# Side-chain replacements in a nanobody against an IclR-ED domain protein

The target is an IclR-ED domain-containing protein from an unclassified Bradyrhizobium.

Target sequence: MKWIQHVAEGLEMPVNAAASGKAIMAYQSKELISEALSQDLPKPTNLSQTSRRWIEKEFATVREQGYATCVGEIYEGSAAIACPIMLPEGSVLYSVAISGPQERVMDKKMPQRLQILRDTAAALGKALSLGASIRSRH

Starting nanobody, numbered sequentially along the chain: QVQLVESGGGLVQPGGSLRLSCAASRSISDMLLLGWYRQAPGKERESVASHVSGLPIEYADSVKGRFTISRDNAKNTVYLQMNSLKPEDTAVYYCTTILSSSLQMSWGQGTQVTVSS

Backbone model:
């Protein structure tokens, strides 16, 4: 996965299961999605999806709603919500996420957390277009 | 995981001042974003102040000129100086961060600010 290695130094996200991976991959070209889904897809739990058709439907949902979720697909009892960081030209190379125990992430306050996450993703998209670095420590 | 603890809230009269503090469990020099949000009863939450590394600080229009975000890297603390407080500033104030290495967002538990005569 060439673009995943460019996106995050030392970080690899399962595009079929991790909310961050779904949030990025859903916005790639059909060719890149097809290439990614033709690889051996990890199945960390019984809830992880490895069906190409189901994953493509999930990516369509991500594009429609503007965020991705992972409920138990990486670790049982955990969840995450991720929003794509969209650059002005429409490309997505990063995502911002909230993760933790499922009952904390997916509780009745989830819509409010999601709105904060959306606003933050927009601010980071602006920052990246102006030369900010996500990967740099120095 | 970053732990954030807000403090400094309280009851203050209109026109008064408060300084909120947010103590972080990790170096705040590792944060891509430092910010403050607030949520008033019956209202949606709003961003009050945010600082993305490398960009100018942004403030909500309703607080510009009255509120100032700042930081002390040595103390791993983010501040919100709130001056000329108004009743509409009454809310729970939350400190937020995004760790640059993981892009994981964290919030504190919040601190209550009440502006009332």
């Amino acid at each position: 996965m060439k673009w995943i290695q460019h996106v995050a130094e030392g970080l690899e996200m399962p595009v079929n299961a991790a909310a961050s991976g779904k949030a990025i991959m859903a916005y790639q070209s059909k060719e890149l999605i097809s290439e990614a889904l033709s690889q051996d897809l990890p199945k960390p739990t019984n809830l992880s999806q490895t069906s190409r058709r189901w994953i493509e439907k999930e990516f369509a949902t991500v594009r429609e709603q503007g965020y991705a979720t992972c409920v138990g697909e990486i670790y049982e009892g955990s969840a995450a919500i991720a929003c794509p960081i969209m650059l002005p030209e429409g490309s997505v190379l990063y995502s911002v996420a909230i993760s933790g125990p499922q009952e904390r992430v997916m509780d009745k306050k989830m819509p409010q957390r999601l709105q904060i996450l959306r606003d933050t993703a927009a601010a980071l998209g602006k920052a990246l277009s102006l030369g900010a670095s996500i990967r740099s420590r120095h | 995981q970053v732990q954030l603890v807000e403090s400094g809230g309280g009851l203050v009269q209109p026109g008064g001042s408060l300084r909120l503090s947010c103590a972080a469990s990790r170096s705040i020099s590792d944060m891509l974003l430092l910010g403050w949000y607030r949520q008033a009863p019956g209202k949606e939450r709003e961003s009050v102040a945010s600082h993305v590394s490398g960009l100018p600080i942004e403030y909500a229009d309703s607080v510009k000129g009255r509120f100032t975000i700042s930081r002390d890297n040595a103390k791993n603390t983010v501040y919100l100086q709130m001056n000329s407080l108004k009743p509409e500033d009454t809310a729970v104030y939350y400190c937020t961060t995004i760790l640059s290495s993981s892009l994981q967002m964290s919030w504190g538990q919040g601190t209550q600010v009440t502006v009332s005569s």

All structures and binding outcomes here were computed, not measured.

## Step 1: leucine 103 to isoleucine

The binder's Leu103, in CDR3, rested against target Tyr94, Ser95 and Ile134 and shared a backbone hydrogen bond with Ala97. With isoleucine in place, the binder was predicted to bind worse, so leucine stayed. No reliable complex emerged. Branching next to the backbone may have suited this spot poorly.

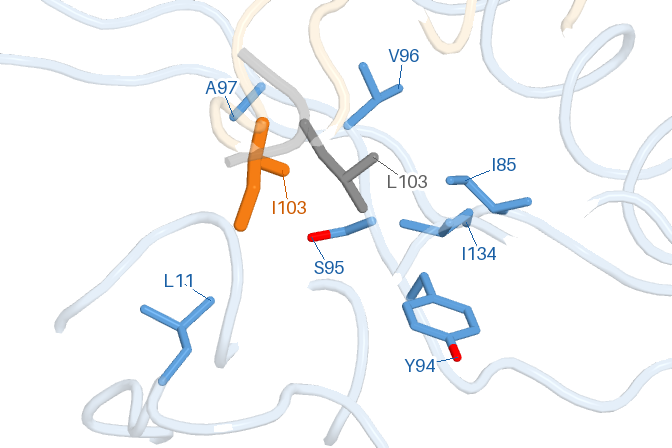
Leucine 103 to isoleucine, overlaid on the parent's pose near target Tyr94, Ser95 and Ile134, with the old side chain gray, the new one orange and target residues blue. Only one of the repeated predictions is pictured each time, with dashes for its possible hydrogen bonds; the discussion ignores those that don't recur across predictions.

## Step 2: leucine 55 to phenylalanine

In CDR2, Leu55 lay against the target's helical Ala127 and Leu130. Predicted recognition was poorer than in the parent, and the replacement was dropped. The variant's placement was uncertain; perhaps a rigid ring fitted the helix less readily than a flexible chain.

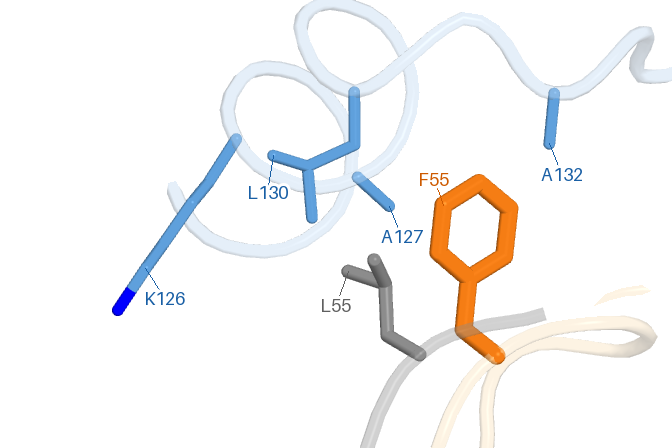
Leucine 55 to phenylalanine, with target Ala127 and Leu130.

## Step 3: serine 100 to glycine

Ser100, in CDR3, only grazed target Ile134. Modelled in complex, the variant seemed no different as a binder, and the parent stood. Glycine brushed Ile134 and Arg135, suggesting that the serine hydroxyl had contributed little.

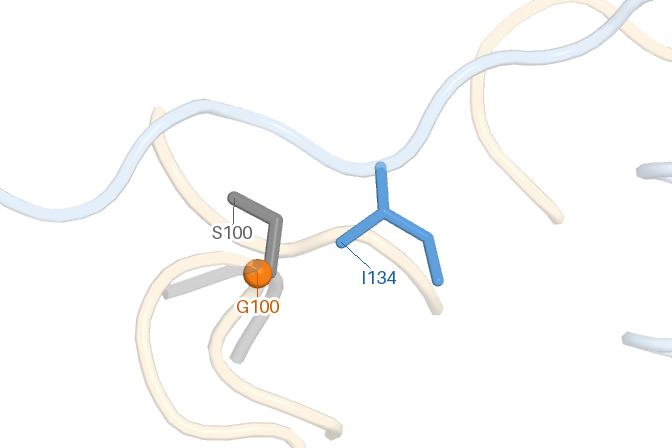
Serine 100 to glycine, with target Ile134.

## Step 4: leucine 33 to glutamate and serine 100 to arginine

Leu33, in CDR1, lightly touched target Thr120, as Ser100 did Ile134. The variant's predicted binding fell far short of the parent's, and it was discarded. No dependable pose was found. A carboxylate near the largely nonpolar helix face could have been costly, but the two effects were not separated.

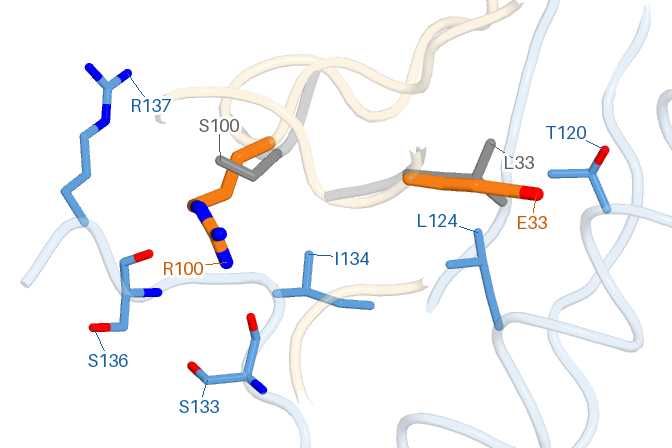
Leucine 33 to glutamate and serine 100 to arginine, overlaid on the parent's pose near target Thr120, Leu124 and Ile134.

## Step 5: valine 52 to glutamate and glutamate 58 to aspartate

In CDR2, Val52 sat against target Ala127, and Glu58 formed a salt bridge with Lys126. The pair probably made a much worse binder, by prediction, and was rejected. The complex could not be modelled with confidence. Either placing charge against alanine or shortening the reach toward lysine might have been responsible.

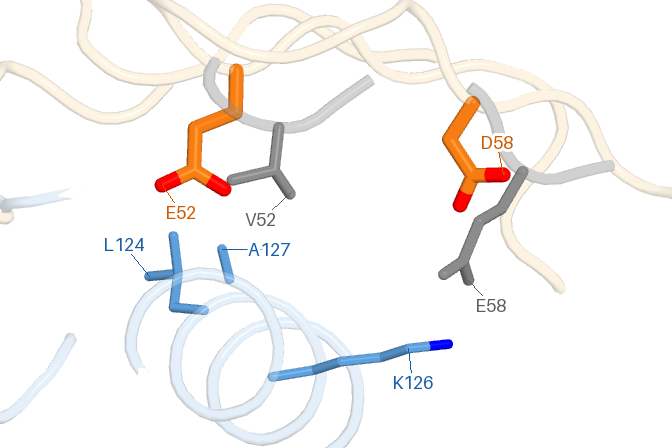
Valine 52 to glutamate and glutamate 58 to aspartate, with target Lys126 and Ala127.

## Step 6: leucine 33 to valine and glutamine 104 to arginine

Leu33 skimmed target Thr120, while Gln104, in CDR3, lay against Ala97 and hydrogen-bonded to Ser99. With both replacements in place, the binder was expected to bind far worse, and neither was kept. Its pose was unresolved. Arginine may have been unable to mimic glutamine's bond, though valine could also have contributed.

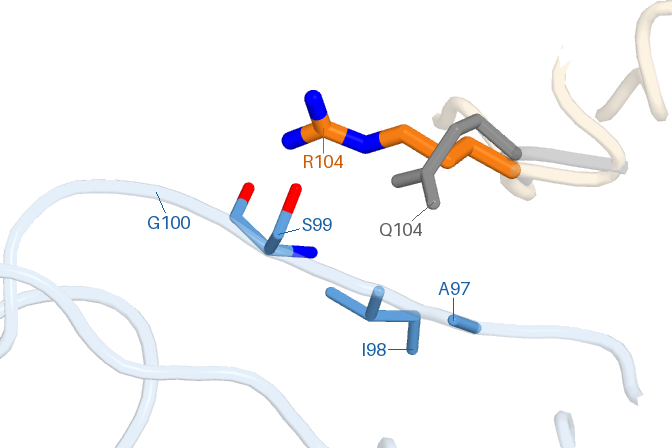
Glutamine 104 to arginine, overlaid on the parent's pose near target Ala97 and Ser99.

## Step 7: isoleucine 98 to valine

The binder's Ile98, in CDR3, contacted Val96 on the target's strand and Thr120 on its helix. In the valine variant, predicted recognition was greatly improved, making it the new parent.

Val98 retained Val96 and met Leu124 instead of Thr120, while the binder's Gln104 gained a hydrogen bond to the backbone of target Ser99. Removing one carbon plausibly let CDR3 settle more snugly along the strand while staying hydrophobic.

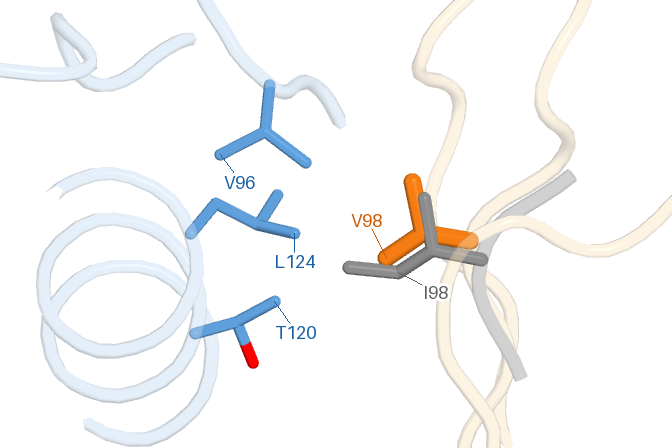
Isoleucine 98 to valine, with target Val96, Thr120 and Leu124.

## Step 8: methionine 105 to tryptophan

Met105, in CDR3, shared a backbone hydrogen bond with target Ala97 and nestled among target Ile98, Ile116, Leu117 and Thr120. The modelled variant seemed a far weaker binder, so methionine remained. No credible pose resulted, probably because the indole ring was too bulky for this pocket between strand and helix.

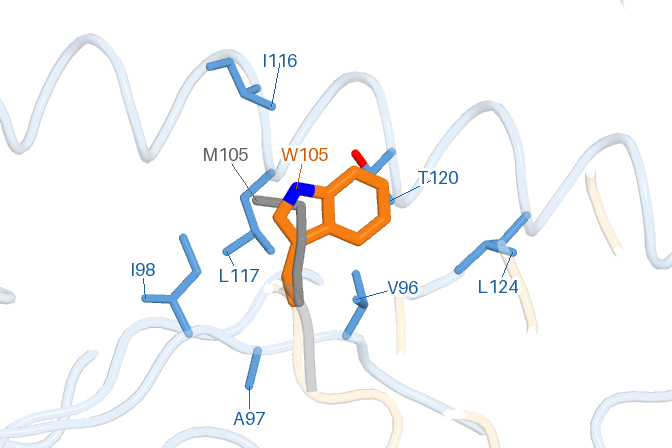
Methionine 105 to tryptophan, overlaid on the parent's pose near target Ile98, Ile116 and Leu117.

## Step 9: serine 100 to threonine and methionine 105 to arginine

Ser100 brushed target Ile134 and Ser136, and Met105 occupied the pocket between strand and helix. The variant underperformed the parent by a wide margin in predicted binding and was set aside. It had no trustworthy placement. Burying arginine's charge among hydrophobic residues was the likelier cause, although threonine was not tested alone.

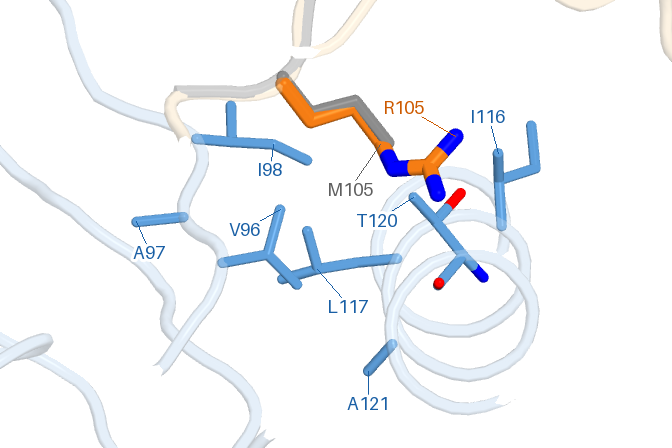
Methionine 105 to arginine, overlaid on the parent's pose near target Ile98, Ile116 and Leu117.

## Step 10: leucine 55 to arginine and serine 100 to arginine

Leu55 leaned on target Ala127 and Leu130, while Ser100 had only glancing contact with Ile134 and Ser136. Together, the replacements gave what was probably a better binder in the model, and it became the parent.

Arg55 preserved leucine's contacts, reached Ala132 and hydrogen-bonded to the backbone of Leu130. Arg100 bonded to the backbone of Ser133 and Ile134. Long hydrogen-bond donors plausibly suited the exposed carbonyls where the helix gave way to a loop, though neither replacement could be credited alone. Arg100's presence here also cast suspicion on Glu33 in step 4.

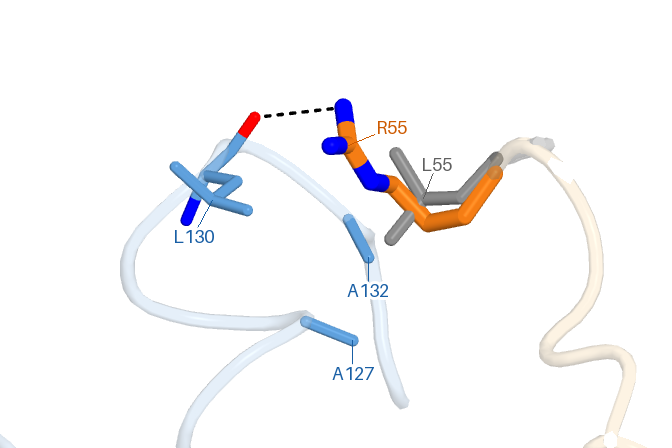
Leucine 55 to arginine, with target Ala127, Leu130 and Ala132.

## Step 11: serine 53 to alanine

Ser53, in CDR2, made marginal contact with target Ala132. With alanine in place, the binder was predicted to bind about the same, and serine was retained. Ala53 had no persistent partner on the target, consistent with a peripheral position.

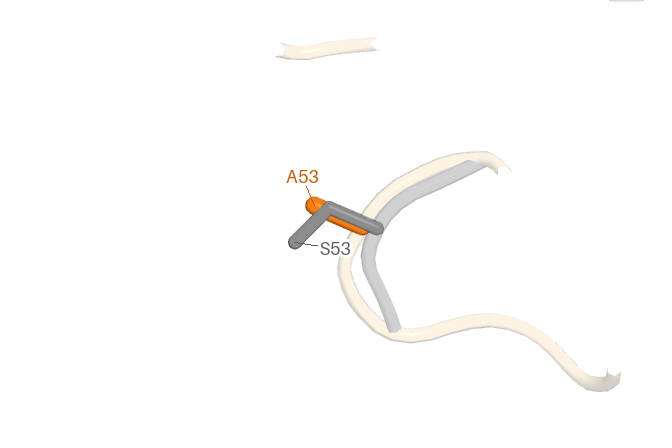
Serine 53 to alanine, with no target residue near enough to draw.

## Step 12: methionine 105 to isoleucine

Met105 still contacted target Ile98, Ile116, Leu117 and Thr120. In the isoleucine variant, computed recognition was poorer, and the parent was unchanged.

Ile105 kept the backbone bond to Ala97 and contact with Ile98 and Thr120, but lost Ile116 and Leu117. New packing of the binder's Arg100 against target Ile134 evidently did not compensate. A chain branching so early probably could not reach across the pocket.

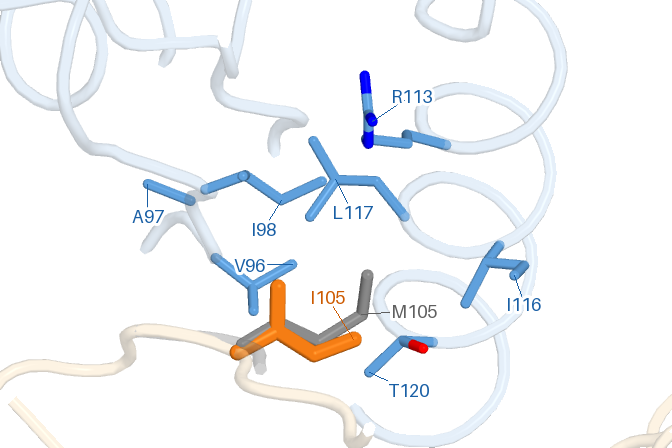
Methionine 105 to isoleucine, with target Ile98, Ile116, Leu117 and Thr120.

## Step 13: methionine 105 to leucine

This replacement altered the same residue, which spanned target Ile98 and the helix. Modelled in complex, the variant appeared to bind much like the parent, which was kept.

Leu105 maintained the Ala97 bond and reached Ile98, Ile116 and Leu117, giving up only Thr120. The contrast with isoleucine, its isomer, suggested that shape mattered as well as hydrophobicity.

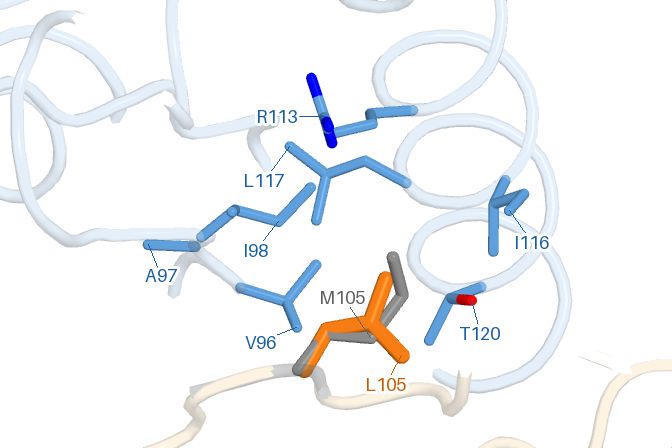
Methionine 105 to leucine, with target Ile98, Ile116 and Leu117.

## Step 14: leucine 32 to threonine and leucine 103 to asparagine

Leu32, in CDR1, contacted target Leu124 and Ile134, while Leu103 lay against Tyr94, Ser95 and Ile134. The variant's predicted binding trailed the parent's, and both leucines stayed.

Thr32 only skimmed Leu124. Asn103 kept the backbone bond to Ala97 and added one to Ser95's backbone, but lost leucine's packing. The binder's Arg100 also lost its bond to target Ser133. The new polar contact apparently could not offset these combined losses.

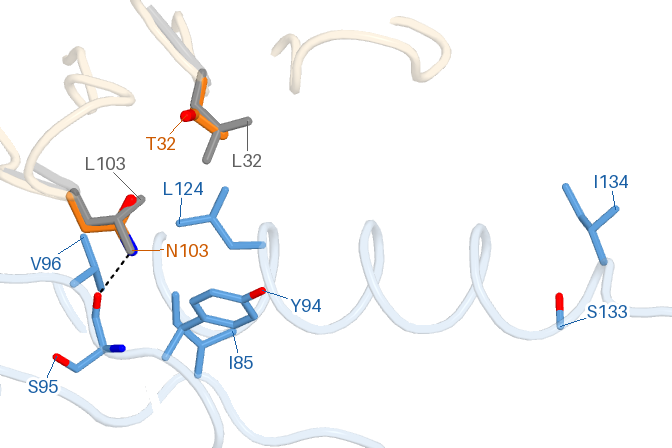
Leucine 32 to threonine and leucine 103 to asparagine, with target Tyr94, Ser95, Leu124 and Ile134.

## Step 15: leucine 33 to histidine and arginine 55 to methionine

In this parent, Leu33 rested on target Leu124, and Arg55 touched Ala127, Leu130 and Ala132, hydrogen-bonding to Leu130's backbone. The pair was predicted to make a probably better binder and was carried forward.

His33 settled against Thr120, and the binder's Val52 gained contact with target Ala123. Met55 kept arginine's packing without its hydrogen bond, so a long, flexible chain may have mattered more there than charge. Each replacement's share of the gain remained unknown.

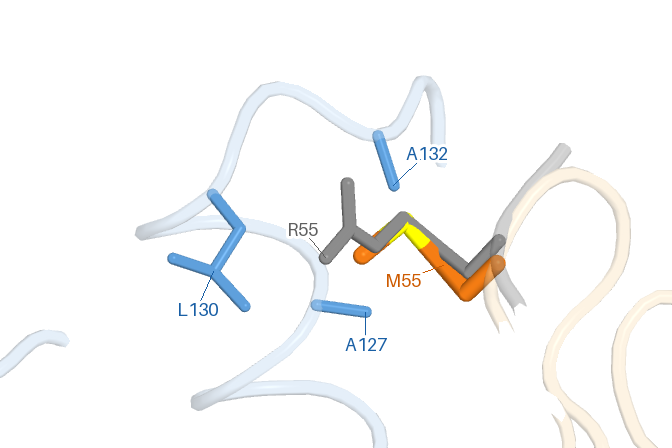
Arginine 55 to methionine, with target Ala127, Leu130 and Ala132.

## Step 16: leucine 32 to arginine and serine 50 to proline

Leu32 bridged target Leu124 and Ile134, and Ser50, in CDR2, grazed Ala123. With these replacements, the binder was expected to bind much worse, and both were abandoned. No convincing complex formed in the model. Arginine may have put charge on a hydrophobic patch, or proline may have distorted the binder's backbone.

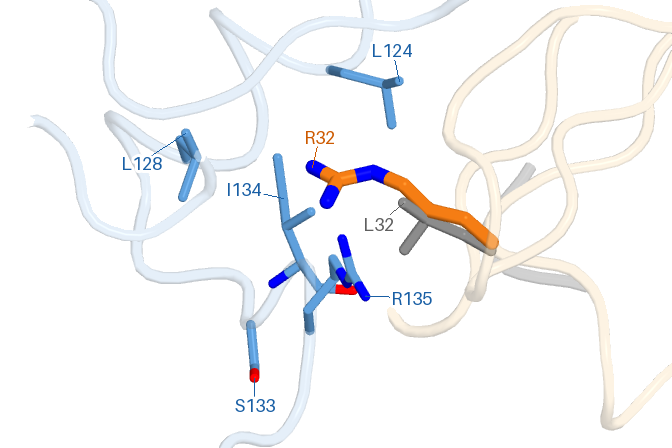
Leucine 32 to arginine, overlaid on the parent's pose near target Leu124 and Ile134.

## Step 17: glutamate 58 to glutamine and methionine 105 to valine

Glu58 paired with target Lys126, and Met105 filled its pocket. Predicted recognition was far poorer than in the parent, which was retained.

Neutral Gln58 lost the salt bridge and only brushed Lys126. Val105 kept the Ala97 bond and touched Leu117 and Thr120, but missed target Ile98 and Ile116. The binder's His33, Val52 and Val98 also lost contact with target Thr120, Ala123 and Val96, respectively. Lost charge pairing and an underfilled pocket may both have loosened the interface.

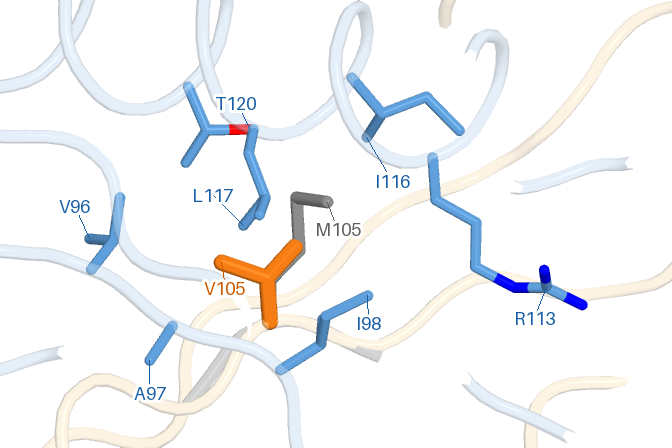
Methionine 105 to valine, with target Ile98, Ile116, Leu117 and Thr120.

## What the predictions favored for this target

The best design came from step 15 and carried His33, Met55, Val98 and Arg100. It had a confidently modelled interface and far better predicted binding than the starting nanobody.

Final sequence: QVQLVESGGGLVQPGGSLRLSCAASRSISDMLHLGWYRQAPGKERESVASHVSGMPIEYADSVKGRFTISRDNAKNTVYLQMNSLKPEDTAVYYCTTVLRSSLQMSWGQGTQVTVSS

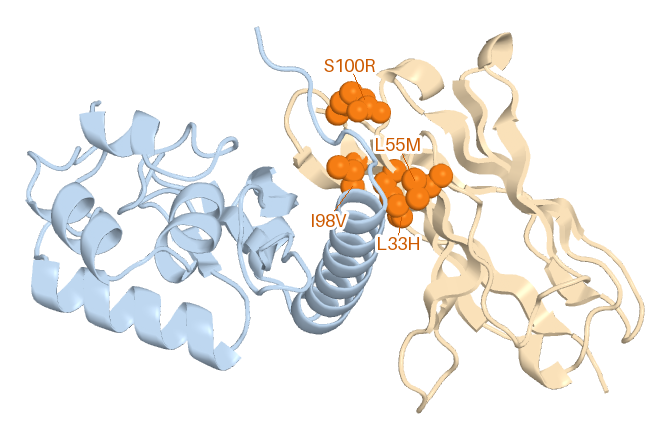
The final complex, with the target pale blue, the binder pale orange and side chains differing from the start as orange spheres.

The predictions favored a CDR3 lying along the target's strand, with Leu103 and Met105 bonded to Ala97 through their backbones and Gln104 bonded to Ser99. Valine at binder position 98 gave the only gain traceable to a single replacement. Position 105 suited methionine or leucine, long and nonpolar enough to reach target Ile98, Ile116 and Leu117.

Along the target's helix, the favored design placed Leu32, His33, Val52 and flexible Met55 against the face running from Thr120 to Leu130. The binder's framework Tyr37 and Trp107 added packing, untested by replacement. Charge sat at the margins, where binder Glu58 met Lys126, Arg45 met Asp119 and Arg100 reached the loop backbone.

The predictions disfavored isoleucine at binder positions 103 and 105, phenylalanine at 55 and tryptophan at 105. Paired replacements argued more tentatively against charge at 32, 33, 52 or 105, against trading the leucines at 32 and 103 for polar residues, and against disturbing Glu58 or Gln104.